# Binding the Leucine and Alanine Strands of a DUF503 Protein

The target is a DUF503 domain-containing protein from Chloroflexota. The site considered here poses a mixed chemical problem. Its strands offer leucine, alanine and isoleucine side chains, which favor greasy partners, but charged arginines and glutamates sit among them, and an exposed charge left without a partner is costly. A binder must cover the first kind of surface while answering the second.

The binder is a 92-residue minibinder. Its structures are predicted, and the binding outcomes are computed from those predictions; nothing here has been measured.

Target sequence: MVLGLLRIRLRFVAHSRKEKRALVKSVVERLRHRYNAAVSEAGDLDALDLTTIAIACLSSESAHADAQLQEIAGAVEGWRLDAEVIDIETELISV

Starting design: SEEAREAERLAREGRYEEAYDLLEALIDKVDFSGLRVITDTGETFKLDPAEFAERIKKAVARRLKEALEEDGPAGFSDALSKYLAVFERMQQ

Predicted complex (target, then binder):
């Protein structure tokens, strides 16, 4: 059984912390809605122009876990966000 | 969270067992009840949340030990921060 971890770092323009929170909330909620995954804001919490999103999924097989993570990362890159993906990191952990 | 910041500080100070203990405590507090295992056919099933937490703690402990042995203190700290970030705010 495999735990798939994905971290995505986004850079964007926000004129207030309220505006940043709205962008982060929309990304997190959309991911939770579309995928069988746990999702949270995991970094850059004090930055106005950056956020790091963590995603965790479970699969019976490593190849499937990796495919899920790649699909999620590709979806975020393809969304019409006012944000740029500047870093993507994946890890597969046998559990 | 305050626990995550303390764990990262302990790791920077070389107090690896104390940092690891805080991560384990954090994992024990995560609500895994909504997370499902996905098979290669796209079917899903649930594990017992307690069994799940134990499997994750064991796997994370192994990875942190490997990171310390392979990449030294920086490797441990990097891996620790990654796992803290994943589990600290995890929602189901």
């Amino acid at each position: 059984m495999v735990l798939g971890l994905l971290r995505i770092r986004l850079r964007f323009v926000a004129h207030s912390r309220k505006e940043k929170r709205a962008l982060v909330k929309s990304v997190v909620e959309r991911l939770r809605h579309r995928y069988n995954a746990a999702v949270s804001e995991a970094g850059d919490l004090d930055a106005l122009d950056l956020t790091t999103i963590a995603i965790a999924c479970l699969s019976s097989e490593s190849a499937h876990a990796d495919a899920q993570l790649q699909e999620i990362a590709g979806a975020v890159e393809g969304w019409r966000l006012d944000a740029e993906v500047i870093d993507i990191e994946t890890e597969l952990i046998s559990v | 969270s305050e626990e995550a910041r303390e764990a990262e500080r302990l790791a920077r100070e070389g107090r690896y067992e104390e940092a690891y203990d805080l991560l384990e405590a954090l994992i024990d507090k995560v609500d895994f009840s909504g997370l499902r295992v996905i098979t290669d056919t796209g079917e899903t099933f649930k594990l017992d949340p307690a069994e799940f937490a134990e499997r994750i703690k064991k796997a994370v402990a192994r990875r942190l030990k490997e990171a310390l042995e392979e990449d030294g203190p920086a490797g441990f700290s990097d891996a620790l921060s990654k796992y803290l970030a994943v589990f600290e705010r995890m929602q189901q």

In the starting design, strand 1 of the binder pairs with the target's backbone around Leu58 to Ser60, while helices 3 and 4 lie over the target's strands. This design is the first reference.

## Helix 4 against the target's strands

The first design carries V86I plus R89G. In the reference, Val86 on helix 4 touches the target's Leu5, and Arg89, in the loop that follows, lies against the target's Leu45. Predicted affinity increases greatly, and both mutations enter the reference. Ile86 now reaches the target's Leu5, Arg7 and Ala54, and its backbone hydrogen-bonds to Ser40. Gly89 only grazes the target's Ser40 and Glu41. Isoleucine's extra bulk probably helps it cover more greasy surface, though the two mutations are not separated.

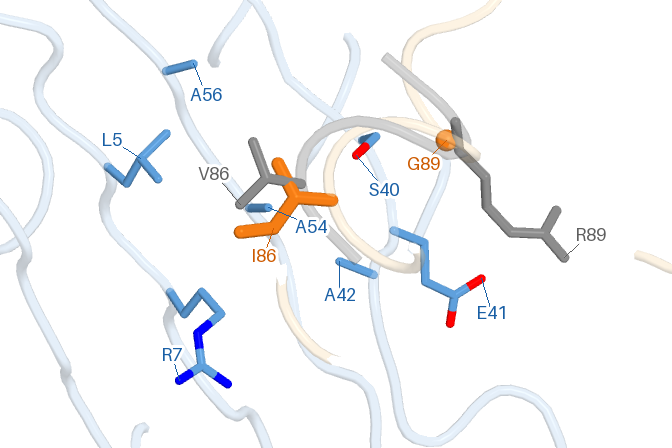
V86I and R89G, with the old side chains gray, the new ones orange and target residues, including Leu5, Arg7, Ser40 and Ala54, blue. Only one of the repeated predictions is pictured each time, with dashes for its possible hydrogen bonds; only those that persist from model to model count as bonds in the text.

The next design combines R63Y plus I86L. Arg63, on helix 3, forms a salt bridge with the target's Glu91, hydrogen-bonds to the backbone of Leu92 and rests on Ile93. Ile86 has the contacts just described. Predicted affinity decreases greatly, so the reference stands. The predicted pose is too uncertain to read contacts from. Tyrosine cannot replace arginine's positive charge, a likely part of the loss, but the share due to I86L is unknown.

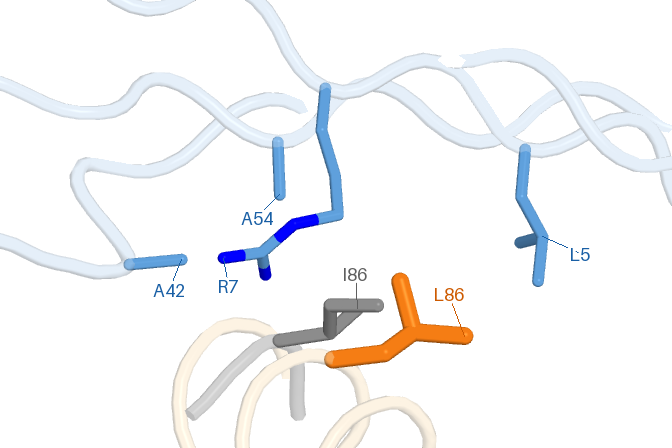
I86L on helix 4, near the target's Leu5, Arg7, Ala42 and Ala54.

## The loop leading into strand 1

R36P changes a loop residue whose backbone hydrogen-bonds to the target's Asn36. The prediction is a decrease in affinity, and the reference is kept. Pro36 still touches Asn36, but the hydrogen bond is gone. Nearby, the binder's Leu35 loses the target's Asn36 and Ala37, and Ala59 loses Val95. Proline's rigid ring and missing backbone N–H may well disturb this loop.

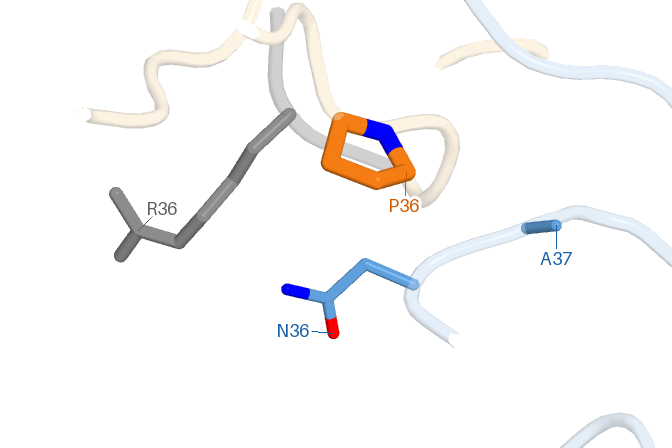
R36P in the loop, beside the target's Asn36 and Ala37.

## Charged positions on helices 3 and 4

R63L plus A85V returns to Arg63 and its salt bridge with the target's Glu91, and also alters Ala85 on helix 4, which makes only slight contact with the target's Ala42. Predicted affinity falls steeply; the reference does not change. Leu63 keeps the target's Ile93 but has no bond to Glu91 or Leu92. Val85 adds only a light touch on Arg7, while the binder's Lys82 loses Arg7 and Ile86 loses Ala54. An uncharged leucine leaves Glu91 without this partner, which probably contributes.

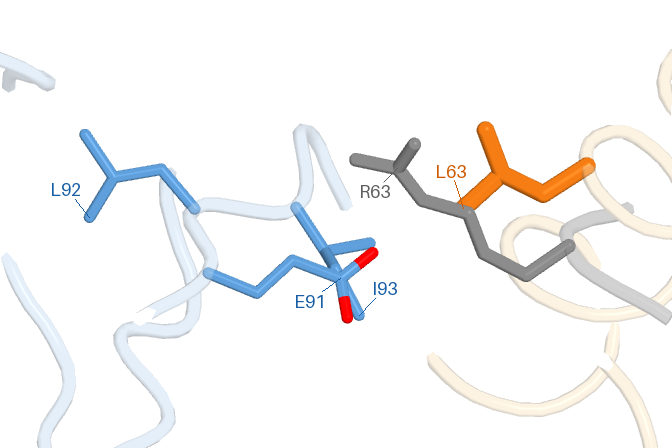
R63L on helix 3, facing the target's Glu91, Leu92 and Ile93.

K82I stands alone. Lys82, on helix 4, lies along the target's Arg7 and forms a salt bridge with Glu91. Without it, predicted affinity drops by a large margin, and Lys82 stays in the reference. Ile82 has no lasting contact with the target. The binder's Leu35 also loses Asn36, and Asp40 loses its backbone hydrogen bond to Ser60. The missing positive charge opposite Glu91 is the likeliest reason.

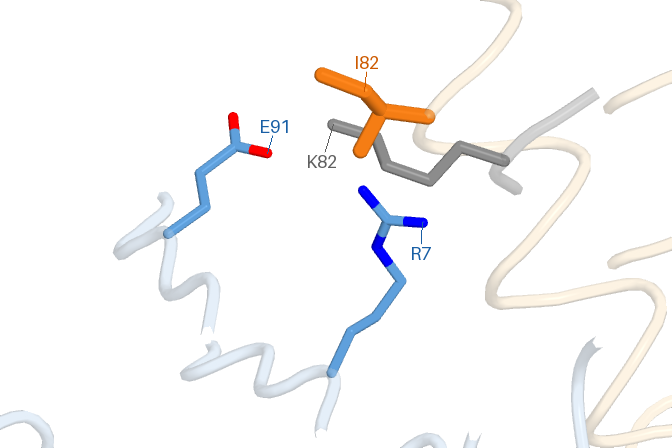
K82I on helix 4, with the target's Arg7 and Glu91.

R62A tests the neighboring arginine on helix 3, whose side chain hydrogen-bonds to the backbone of the target's Ser94. Predicted affinity is essentially unchanged, and the reference keeps Arg62. Ala62 has no lasting contact with the target, which suggests that this one hydrogen bond contributes little overall.

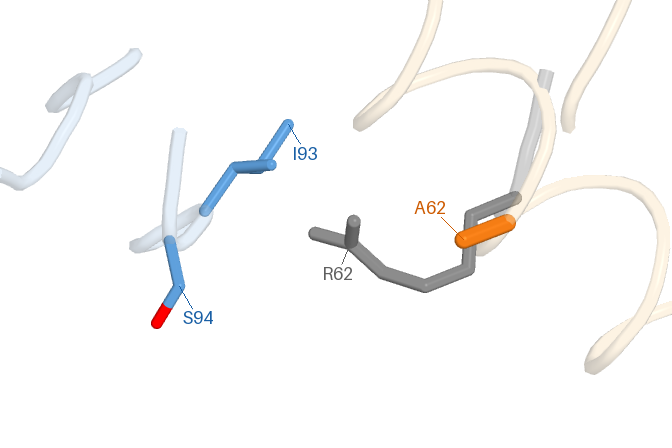
R62A on helix 3, near the target's Ile93 and Ser94.

## Between the loop and the helices

L35P replaces a leucine that covers the target's Asn36, Ala37 and Leu58. Predicted affinity decreases, leaving the reference as it was. Pro35 touches Ala37 and Ala38 instead. The binder's Ile38 gains Gln68 and Ala59 gains Leu3, but Leu47 loses Met1 and Arg55 loses its hydrogen bond to the backbone of Val95. The smaller, stiffer proline no longer covers Leu58, a plausible cause.

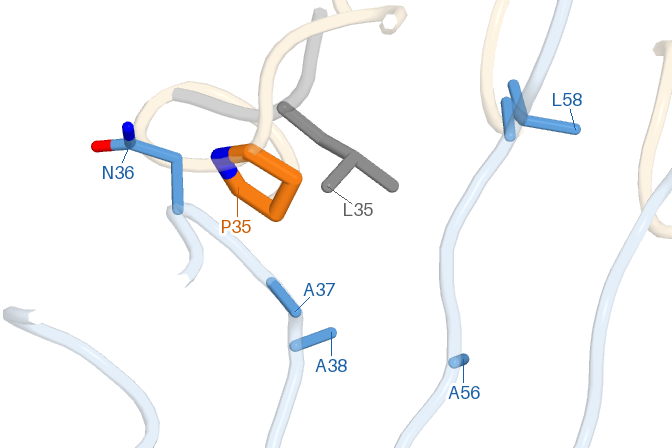
L35P in the loop, among target residues Asn36, Ala37, Ala38, Ala56 and Leu58.

L68Y plus I86V pairs a helix 3 residue that has no lasting contact with the target and Ile86, which touches the target's Leu5, Arg7 and Ala54. This too brings a predicted decrease, and neither mutation is kept. Tyr68 still makes no lasting contact. Val86 holds Arg7 and Ala54 but loses Leu5 and the backbone hydrogen bond to Ser40; the binder's Asp40 loses its bond to Ser60. Valine's smaller side chain fits the lost contact, although L68Y could also matter.

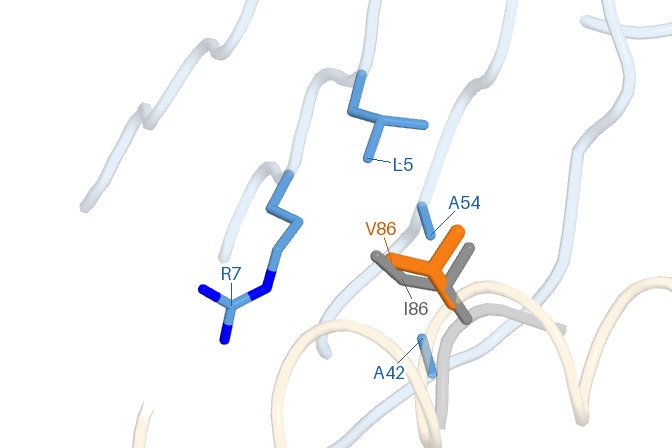
I86V on helix 4, with the target's Leu5, Arg7, Ala42 and Ala54.

R62M revisits the arginine that bonds to the backbone of the target's Ser94. Predicted affinity holds about level, and the reference retains Arg62. Met62, like Ala62, finds no lasting contact. Neither a small nor a long uncharged side chain changes the prediction much, so this position appears tolerant.

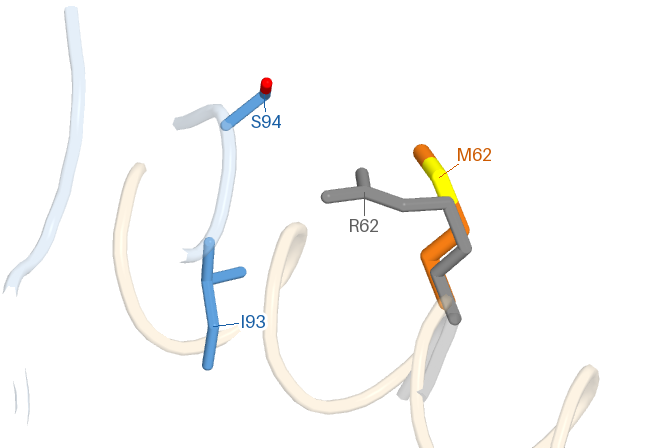
R62M on helix 3, near the target's Ile93 and Ser94.

D40A plus R63H touches two charged positions. Asp40, in the loop after strand 1, sits close to the target's Glu61, a like charge, and its backbone hydrogen-bonds to Ser60. Arg63 has its salt bridge with Glu91. A large decrease in predicted affinity follows, and the reference is retained. Ala40 keeps the backbone bond. His63 keeps Ile93 but not the salt bridge, and the binder's Lys82 and Ile86 lose Arg7 and Ala54. Histidine is usually less positively charged than arginine, so a weaker answer to Glu91 is the likelier problem, though the pair hides each mutation's share.

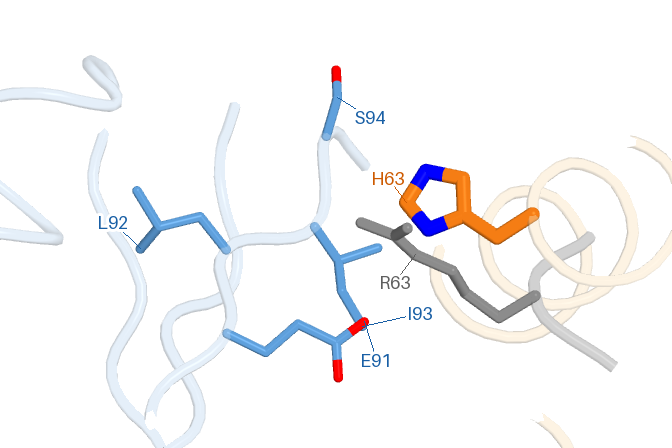
R63H on helix 3, facing the target's Glu91, Leu92, Ile93 and Ser94.

## Away from the target, and back to strand 1

L26M plus D71G changes helix 2 and helix 3 where neither residue has lasting contact with the target. There is little change in predicted affinity, and the reference remains. The new residues make no lasting contact either. Only the binder's Asp40 loses its backbone bond to Ser60, apparently at little cost.

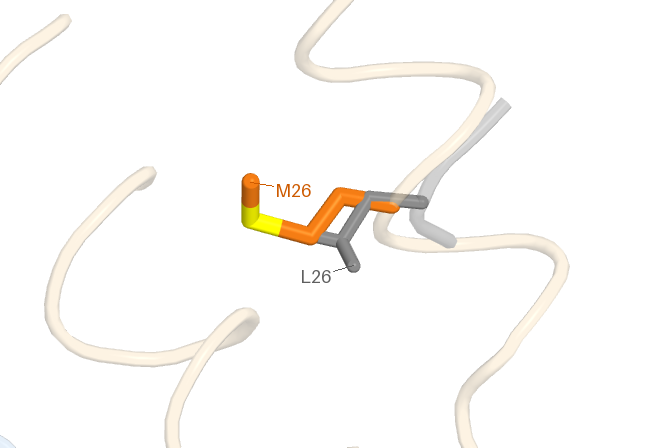
L26M on helix 2, with no target residue close enough to be drawn.

R63W plus M90Q joins the Glu91 partner to a loop methionine that covers the target's Ala38, Ala54 and Ala56. Predicted affinity decreases greatly; the reference carries on. No trustworthy pose emerges, so the new contacts cannot be described. Tryptophan lacks arginine's charge and glutamine is more polar than methionine; either may hurt.

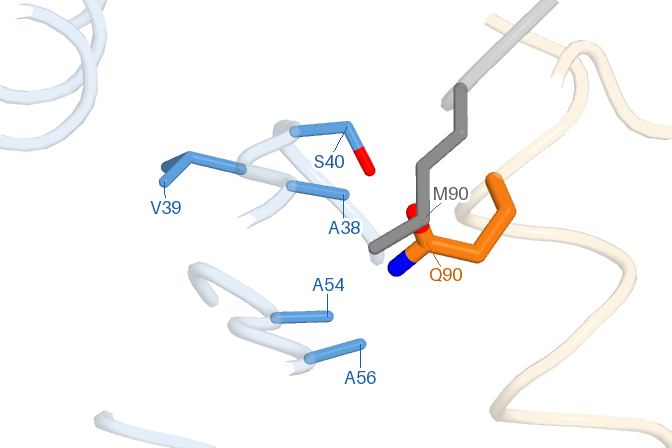
M90Q in the loop, near the target's Ala38, Val39, Ser40, Ala54 and Ala56.

V37W plus R63L changes strand 1 as well as helix 3. Val37 touches the target's Met1, Leu58 and Ser59; Arg63 bonds with Glu91. Predicted affinity decreases, and both original residues stay. Trp37 reaches Met1, Ser59 and Ser60 but gives up Leu58, and the binder's Ile38 loses a backbone bond there. Leu63 retains only Ile93. Tryptophan's bulk may disturb the strand, while leucine again removes a charge.

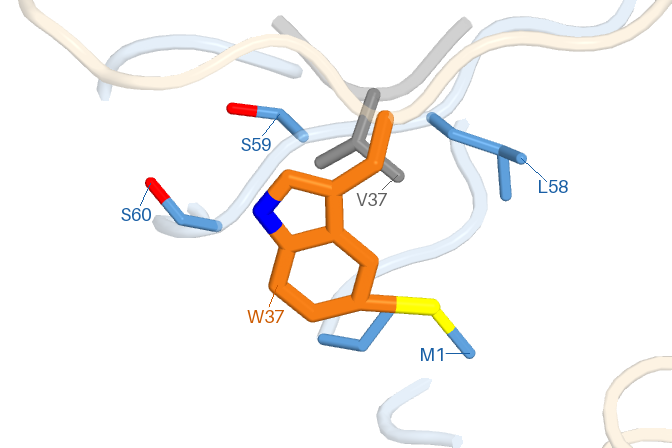
V37W on strand 1, with the target's Met1, Leu58, Ser59 and Ser60.

K82Y plus A85I alters Lys82, the partner of the target's Arg7 and Glu91, and Ala85, which lightly touches Ala42. The result is a steep predicted loss, and the reference is untouched. The pose is again too uncertain for its contacts to be read. Loss of lysine's charge is a reasonable suspect, given K82I alone, but A85I may add to it.

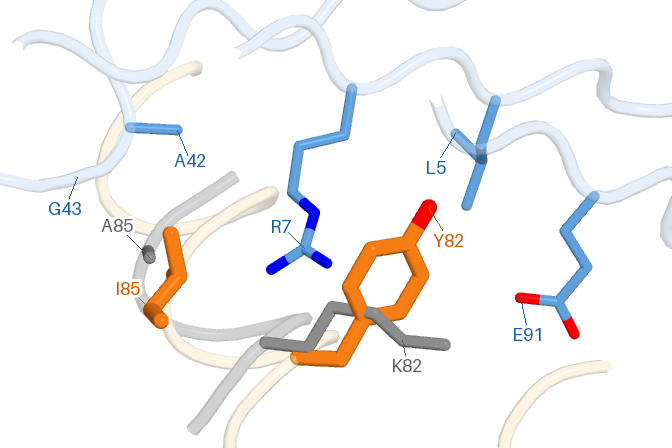
K82Y and A85I on helix 4, near the target's Leu5, Arg7, Ala42, Gly43 and Glu91.

## Helix 3 and the C-terminal tail

F52I changes a helix 3 phenylalanine that rests on the target's Leu58. Predicted affinity increases greatly, and Ile52 joins the reference. It touches the same Leu58, so its own contacts do not explain the gain. Elsewhere, the binder's Met90 adds Val39 and Ser40, and the backbone of Gln91 hydrogen-bonds to Arg32. Isoleucine is smaller than phenylalanine, which may let the binder settle differently.

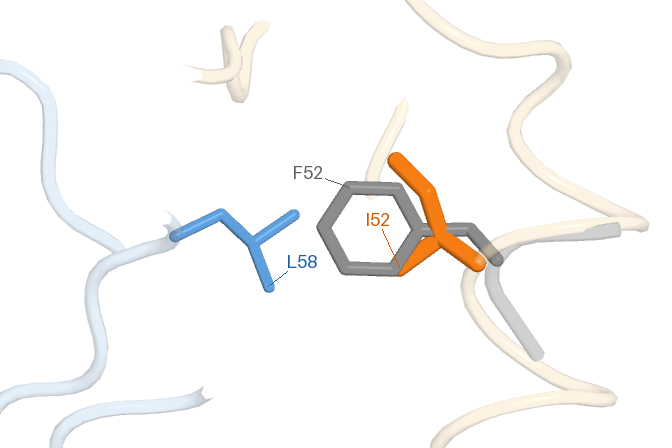
F52I on helix 3, beside the target's Leu58.

R63E plus Q91H starts from this new reference. Arg63 has its salt bridge with the target's Glu91 and rests on Ile93; Gln91 touches Arg32 and makes backbone hydrogen bonds to Arg32 and Val39. Predicted affinity decreases, and the reference stays put. Glu63 still touches Ile93 but now places a like charge near Glu91, a probable source of repulsion. His91 has no lasting contact, and the binder's Met90 loses Ser40. The two effects cannot be separated.

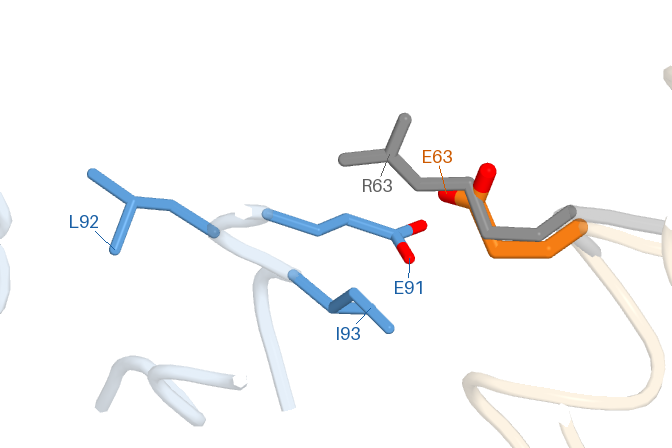
R63E on helix 3, facing the target's Glu91, Leu92 and Ile93.

R62Y plus Q91L changes the side chain bonded to the backbone of the target's Ser94 and the tail residue beside Arg32 and Val39. Predicted affinity decreases greatly, and neither mutation is adopted. Neither new residue has lasting contact with the target. The binder's Ile86 loses its bond to Ser40, and Met90 loses Val39 and Ser40. Since position 62 tolerated alanine and methionine, Q91L is a suspect, but tyrosine's bulk was never tested alone.

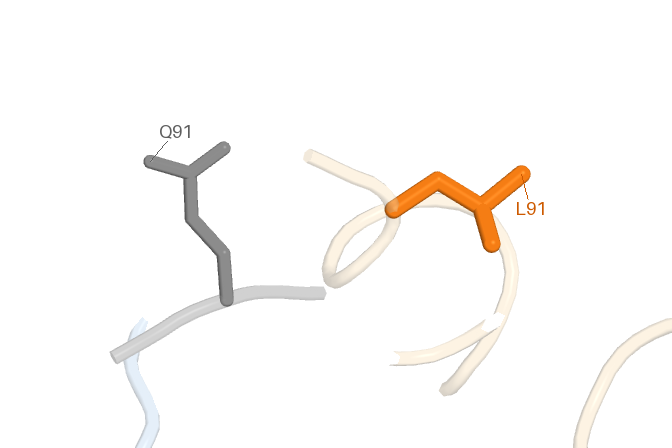
Q91L in the tail, with the old binder laid onto the new pose and no target residue close enough to be drawn.

## The complete interface

The overall best design carries V86I, R89G and F52I, with a large increase in predicted affinity over the starting design.

Final design: SEEAREAERLAREGRYEEAYDLLEALIDKVDFSGLRVITDTGETFKLDPAEIAERIKKAVARRLKEALEEDGPAGFSDALSKYLAIFEGMQQ

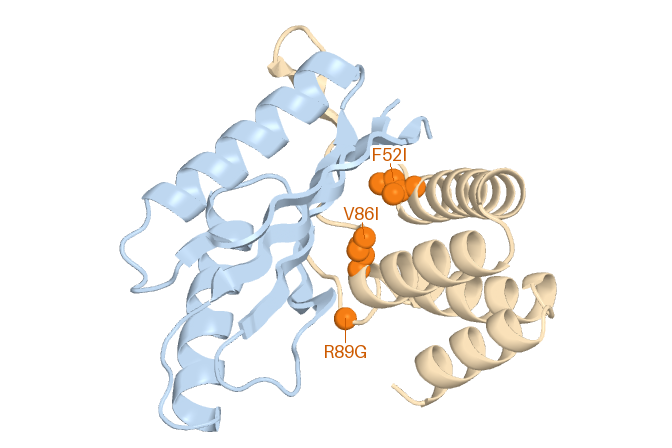
The whole final complex, with the target pale blue, the binder pale orange and the side chains that differ from the start shown as orange spheres.

## What this target wants from a binder

The predictions favor positive charge facing the target's Glu91. Lysine at binder position 82 has the clearest support, because K82I alone is costly. Arginine at 63 is also favored: every replacement, whether aromatic, greasy or acidic, accompanies a loss, though always beside a second mutation. Arginine at 62 looks optional, since alanine and methionine serve about as well.

Over the target's leucines and alanines, the predictions favor medium-sized greasy side chains: isoleucine at 86, where leucine and valine appear only in losing pairs, and isoleucine rather than phenylalanine at 52. Methionine at 90 fits the same pattern, with less certainty. Leucine at 35 and a non-proline residue at 36 suit the loop, and valine at 37 is the safer choice on strand 1. Gln91 seems worth keeping for its backbone bonds, though its replacements were never isolated.

What to avoid, then, is proline in the loop before strand 1, uncharged residues at 82, and acidic or uncharged ones at 63.